Researcher: The target is ribose 5-phosphate isomerase B: MDTYSSPQTRIGLAADHAGYPLKQALKEYLQRTGLTVVDFGTNSTDSVDYPDYAHPLAQAIQSHTVDCGVAVCGSGNGISIALNHQPGIRAALCWIPELARLARAHNDANVLTLPGRFIASSTAVECLQAFMETPFEGGRHQRRIDKIEE

The starting design is a 94-residue minibinder: DIKKKLLERLKKNPKDEDTIFKLGIYLGYKGKLEESKKYAKKLDKLTKNPYDKKHYKSVFEDQVKQSKKYPDPDVSFYGYSKEEKEFIDFMLSQ

Predicted structure:
């Protein structure tokens, strides 16, 4: 099963200061589900630089310390860009659940990124649920993904 | 009209957290801070989870800070590009 919904799934979290409050809301949600959560920061709303949090999350995915990630900044763009510069990371910016489902099904995304200043918590949880529950379809999608690192 | 679409959605579902949130941030983006504050208060009253309350409080407080830093509504999100402003309008229309 190629989903992130097993009880053994380890999920990494990262955010800059603009994403910190939503990251904490998502952390609380994930902890209620019993999954292992690794929080790479930030730890407050004090101003920080998003690459400093994207990099440890990416490294944890690359080393298989966590299986996937959730990352948040203000618009979601900065932390997505920083993550996608890291080899083997496929971060997908999503603001509705259908985008999160497709990111998994077609693109084998391993990081969900969210626009923290522009998404309700209930919608973010729906995106997270779709992201975790949706298997990658493989096939022609695998061939296309293999070209990203060429 | 984004405001009209959101008000129609709210009539169909008066407690829809997503719609109330979008009305609040849209109105704040347009410089209508007192009107935005009414929706922020409505959302806070409807939200039971304290982490969700903190998230919404953080978003609306940031809008107030930006409006003081950039008092002209045309520049109130001065740190956003034209494309980001268009993206915000698109997201709010969903």

Where does it sit?

Modeller: The structures and binding outcomes here all come from computation, with no measurements behind them. The site centres on a target loop running from G116 to A120, followed by S121 to T123 at the start of a helix. Nearby lie a helical face bearing P21, A25 and E28, and a patch around W95. Binder helix 2 meets the loop, helix 4 spans the loop and helical face, and helix 5 reaches W95.

Researcher: Take Q to A at position 63, in binder helix 4. The glutamine has no steady contact with the target.

Modeller: That mutant comes out far behind the starting design, our parent, in the prediction. Alanine makes no steady contact either, while binder Y29 now leans on target F118. The contacts don't explain the drop.

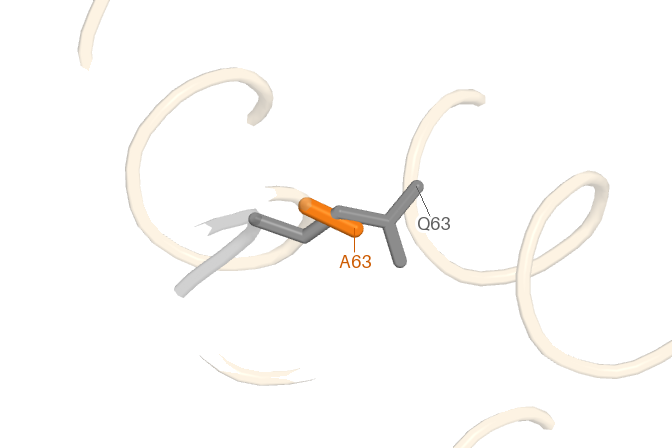
Q to A at position 63, with no target residue near enough to draw; close-ups show the old side chain in gray, the new in orange and target residues in blue. Only one of the repeated predictions is pictured each time, with dashes for its possible hydrogen bonds; only those that persist from model to model count as bonds in the text.

Researcher: What about H to I at position 55? This helix 4 histidine rests against target P21, L22 and S121, and hydrogen-bonds to the I119 backbone.

Modeller: It ranks far worse, and no reliable binding arrangement emerges. Isoleucine offers neither a flat ring nor a hydrogen-bonding side chain, and this spot may need both.

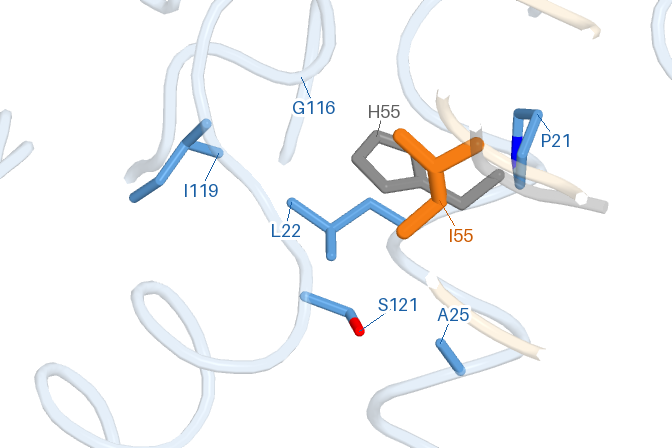
H to I at position 55, with target P21, L22, A25, G116, I119 and S121.

Researcher: And F to H at position 21, where binder helix 2 lies against target F118, I119 and A120?

Modeller: The mutation is predicted to be strongly deleterious, leaving the binder's placement uncertain. Histidine keeps a ring but is smaller and more polar, probably a poor match for that hydrophobic stretch.

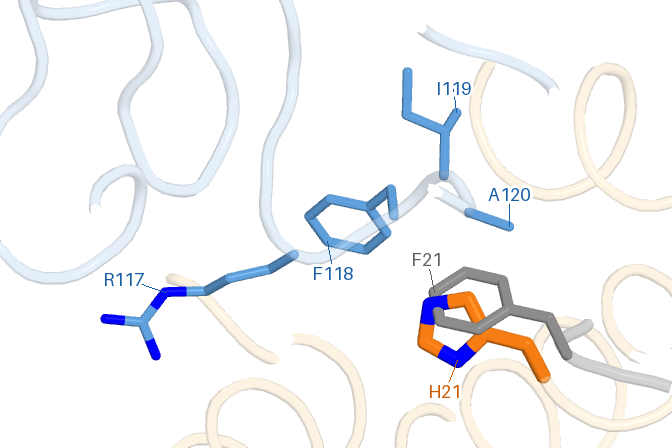
F to H at position 21, beside target R117 to A120.

Researcher: In binder helix 5, M91 touches target W95, P115 and F118. How does M to L at position 91 fare?

Modeller: It ranks about level, so the parent stays. Leucine keeps only the W95 contact, which suggests that methionine's longer reach adds little.

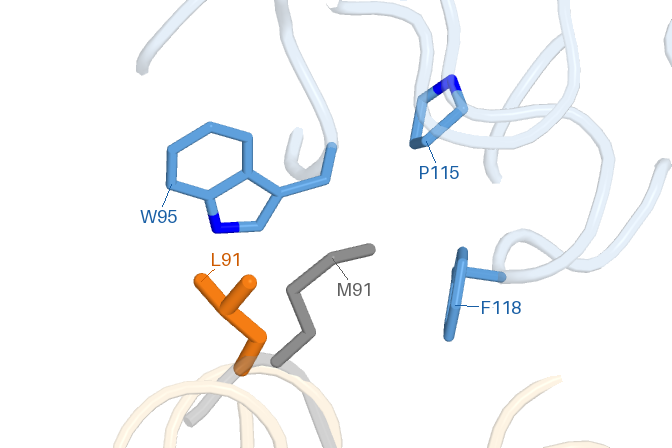
M to L at position 91, with target W95, P115 and F118.

Researcher: Consider E to S at position 17, D to L at position 18 and Y to F at position 56 together. Binder E17 grazes target S121 and S122, and D18 hydrogen-bonds to T123. Binder Y56 lies on target A120 and hydrogen-bonds to the S121 backbone.

Modeller: The combination falls far behind in the prediction, with no dependable model of the complex. Neither leucine nor phenylalanine has a side chain able to hydrogen-bond, which may matter at this polar helix end, but no single mutation can be blamed.

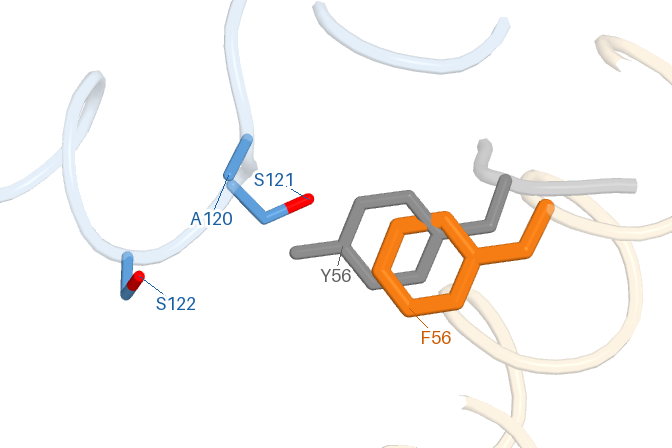
Y to F at position 56, with the mutant laid onto the parent's pose, near target A120, S121 and S122.

Researcher: What of E to F at position 17 alone, replacing that helix 2 glutamate at the fringe of target S121 and S122?

Modeller: This ranks far worse than the parent, and the binder cannot be placed with confidence. Since glutamate makes so little contact, the likelier trouble is a bulky hydrophobic ring beside the target's serines.

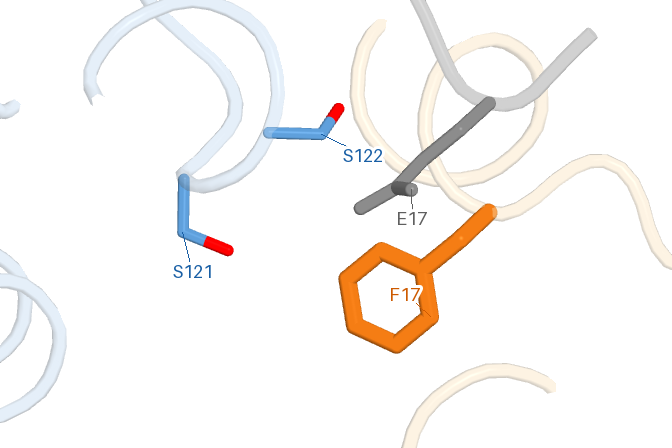
E to F at position 17, near target S121 and S122.

Researcher: Binder F90, in helix 5, sits against target W95. What does F to L at position 90 do?

Modeller: It is predicted to be beneficial, and the mutant becomes the parent. Leucine has no steady target contact, but binder Y78, in a loop, now meets target R117. The smaller side chain may let the binder settle differently, so the gain could be indirect.

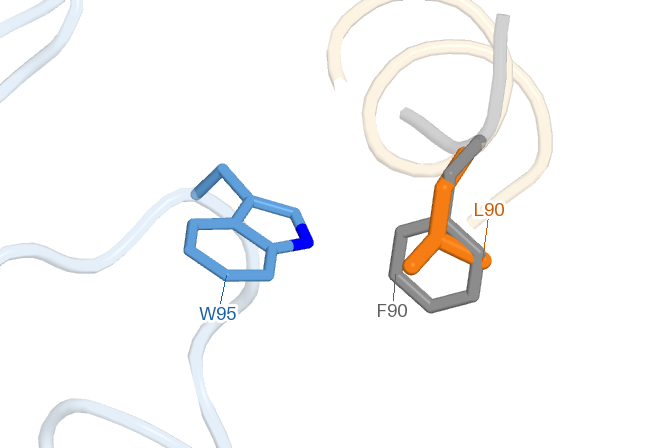
F to L at position 90, with target W95.

Researcher: In helix 4, take Y to F at position 51, S to F at position 58 and Q to M at position 66. Binder Y51 covers target Q24, A25 and E28, S58 touches P21, and Q66 has no regular partner.

Modeller: The mutant comes out ahead in the prediction, and all three mutations pass into the new parent. Binder F51 keeps the tyrosine's contacts, M66 stays clear of the target, and F58 spreads over target A18, P21 and T45. That extra packing is a plausible cause, though the mutations share the credit.

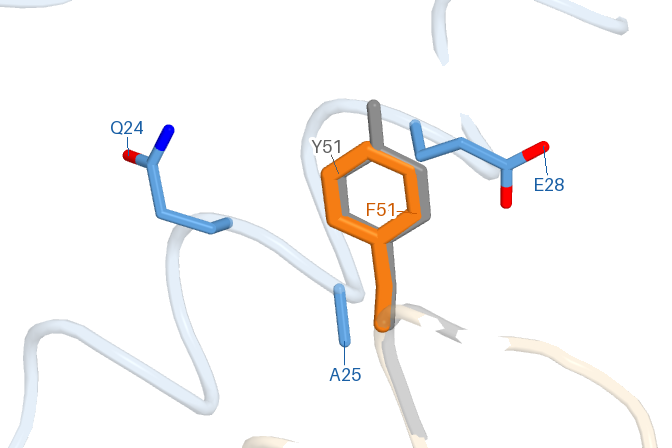
Y to F at position 51, against target Q24, A25 and E28.

Researcher: How about D to E at position 62? This binder aspartate, in helix 4, forms a salt bridge with target R117.

Modeller: The prediction is neutral, and the parent is kept. The longer glutamate makes no steady contact despite having the same charge, and binder F87 loses touch with target L93. The salt bridge appears dispensable here.

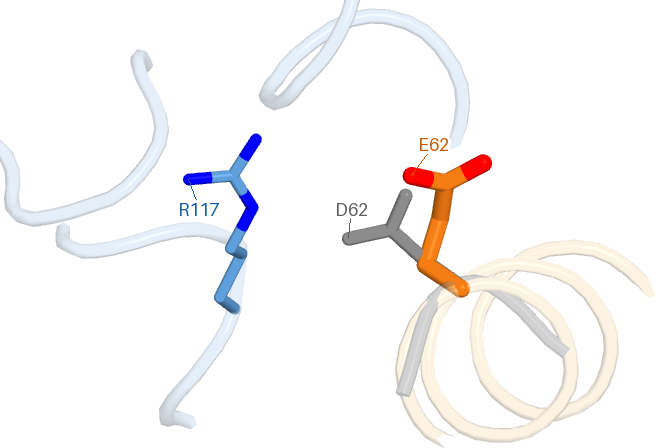
D to E at position 62, with target R117.

Researcher: And D to P at position 18, where binder helix 2 hydrogen-bonds to target T123?

Modeller: It ranks much like the parent, which stays. Proline only skims target A120, S122 and T123, so the hydrogen bond seems optional. Proline is often tolerated near the start of a helix, which may help here.

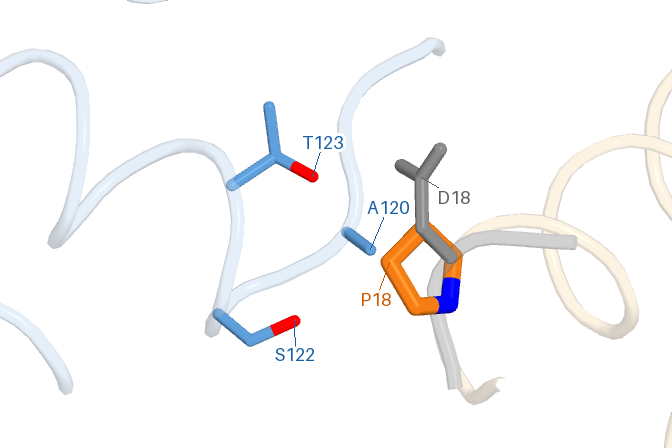
D to P at position 18, near target A120, S122 and T123.

Researcher: Take F to S at position 58, E to D at position 84 and Q to H at position 94. Binder F58 covers target A18, P21 and T45, while E84 in helix 5 has no steady partner. Q94, at the binder's tail, hydrogen-bonds to target W95 in this parent.

Modeller: Together they rank worse. Binder S58 reaches only target P21, D84 remains unpaired, and H94 just brushes target W95 and I96. Binder E17 gains a hydrogen bond to target S122, while binder F87 leaves target L93. Lost packing at 58 or the lost bond at 94 could each contribute.

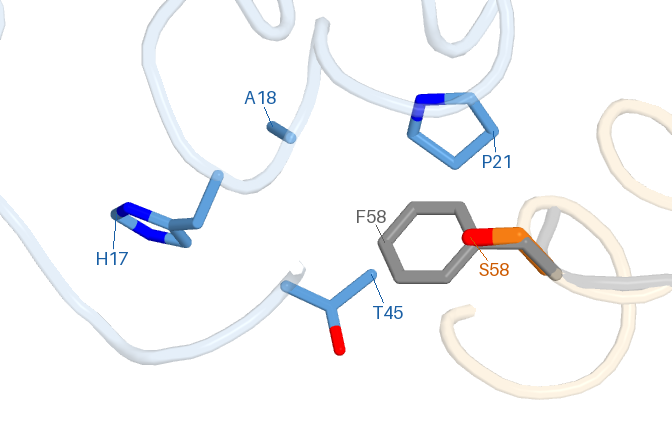
F to S at position 58, with target H17, A18, P21 and T45.

Researcher: Binder F87, in helix 5, rests on target L93 and W95. What happens with F to Y at position 87?

Modeller: It is predicted to be neutral and is not carried forward. Tyrosine keeps W95 but not L93, and binder Q94 now also packs against target W95. The added hydroxyl finds no steady partner, perhaps why nothing is gained.

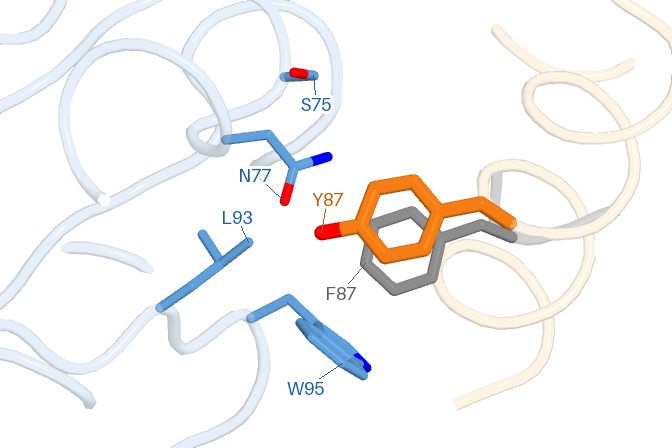
F to Y at position 87, with target S75, N77, L93 and W95.

Researcher: What about E to Q at position 17, the binder residue that lightly touches target S121 and S122?

Modeller: The ranking hardly moves, so the parent stands. Glutamine makes no steady contact. Set beside the phenylalanine mutant, this suggests that the charge is unnecessary and that size or polarity matters more.

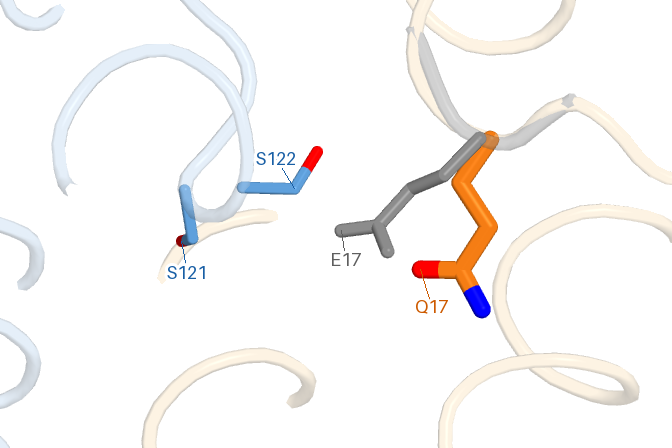
E to Q at position 17, near target S121 and S122.

Researcher: Suppose K to E at position 32 accompanies F to S at position 58 and Q to H at position 94. Binder K32, in a loop, has no steady target contact. F58 lies over target A18, P21 and T45, and Q94 bonds to target W95.

Modeller: That set is predicted to be deleterious. Binder E32 finds no partner, S58 retains only target P21, and H94 rests on target I96 without the W95 bond. Binder F87 again loses target L93. Both mutants sharing the changes at 58 and 94 fall behind, which implicates that pair without separating them.

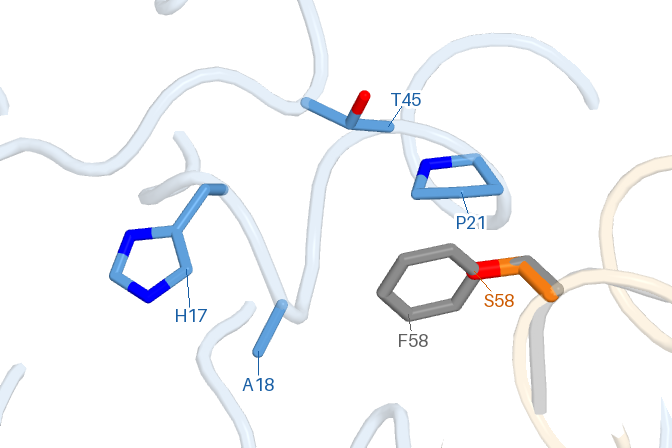
F to S at position 58, shown among target H17, A18, P21 and T45.

Researcher: Binder F51 lies along target Q24, A25 and E28. How does F to I at position 51 compare?

Modeller: It comes out even in the prediction, and phenylalanine stays. Isoleucine touches the same residues, so this helical face seems to accept hydrophobic bulk with or without a ring.

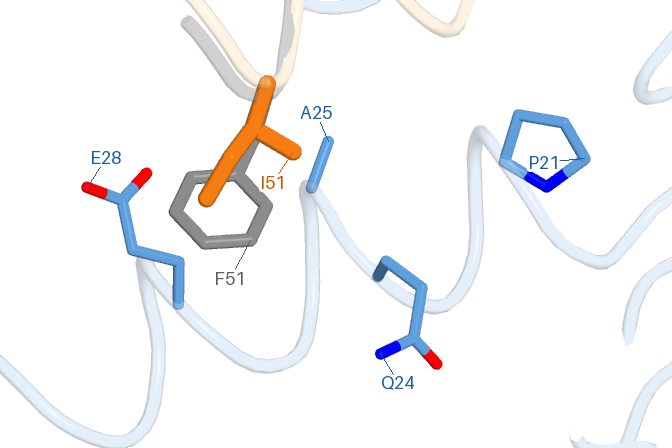
F to I at position 51, with target P21, Q24, A25 and E28.

Researcher: And V to I at position 59, where binder helix 4 presses against target R117?

Modeller: The two rank about equally, leaving the parent unchanged. Isoleucine keeps that contact, and its extra carbon apparently fits without adding anything useful.

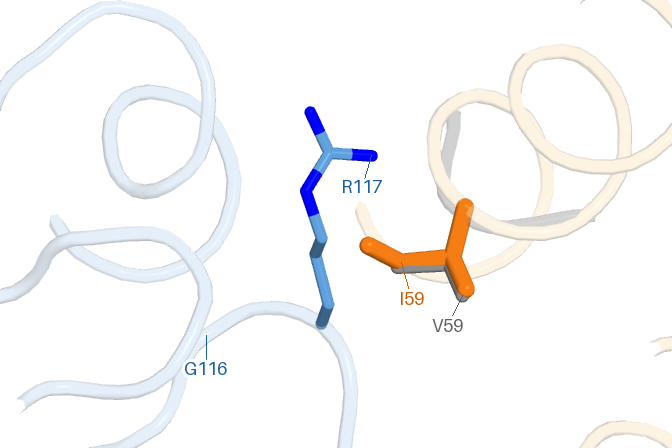
V to I at position 59, beside target G116 and R117.

Researcher: What does F to Q at position 87 do, replacing the binder ring that sits on target L93 and W95?

Modeller: It ranks better and becomes the parent. Glutamine gives up that packing and hydrogen-bonds to target N77, while binder M91 loses contact with target F118. A flexible amide may suit the asparagine in a way that neither phenylalanine nor tyrosine does.

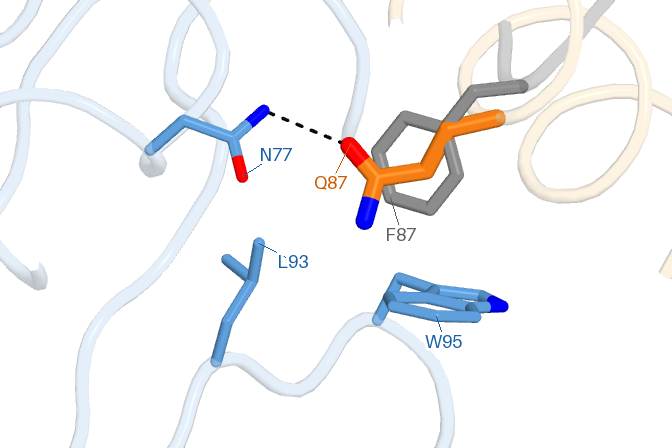
F to Q at position 87, with target N77, L93 and W95.

Researcher: Binder K54, in helix 4, only grazes target P21. What about K to Y at position 54?

Modeller: This is predicted to be neutral, so lysine stays. Tyrosine lies against target Y20 and P21, but the added contact brings no evident gain.

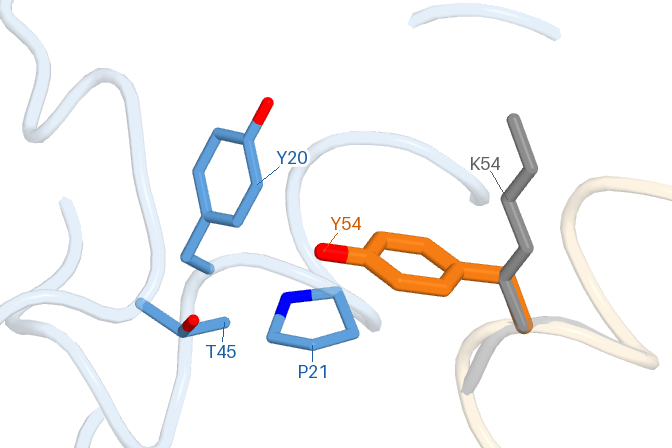
K to Y at position 54, with target Y20, P21 and T45.

Researcher: Which design is best overall?

Modeller: The one carrying F51, F58, M66, Q87 and L90. It ranks far better than the start, and its interface is predicted with confidence.

Its sequence is: DIKKKLLERLKKNPKDEDTIFKLGIYLGYKGKLEESKKYAKKLDKLTKNPFDKKHYKFVFEDQVKMSKKYPDPDVSFYGYSKEEKEQIDLMLSQ

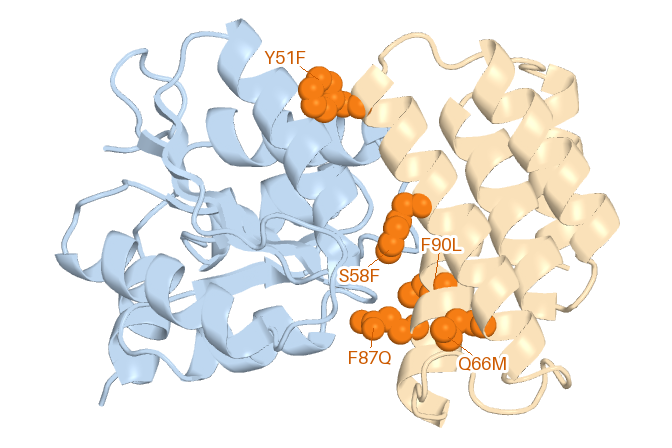
The whole final complex, with the target in pale blue, the binder in pale orange and side chains that differ from the start as orange spheres.

Researcher: So what does this target want from a binder?

Modeller: The predictions favor a hydrophobic ring at binder position 21 over target F118 to A120, a stretch that binder I25 and I88 also touch. They favor histidine at 55, which in the final model packs on target P21 and L22 and hydrogen-bonds to S121 and the G116 backbone. Binder Y56 and F58 look worth keeping, though both are judged only in combinations. Position 87 does best with an amide reaching target N77, and position 90 prefers leucine to phenylalanine.

Binder positions 51, 59 and 91 accept other hydrophobic side chains, and the polar contacts from 18 and 62 appear optional. The predictions argue against histidine at 21, isoleucine at 55, a bulky ring at 17, and serine at 58 paired with histidine at 94. They also argue against alanine at 63, even though the glutamine there has no steady contact with the target.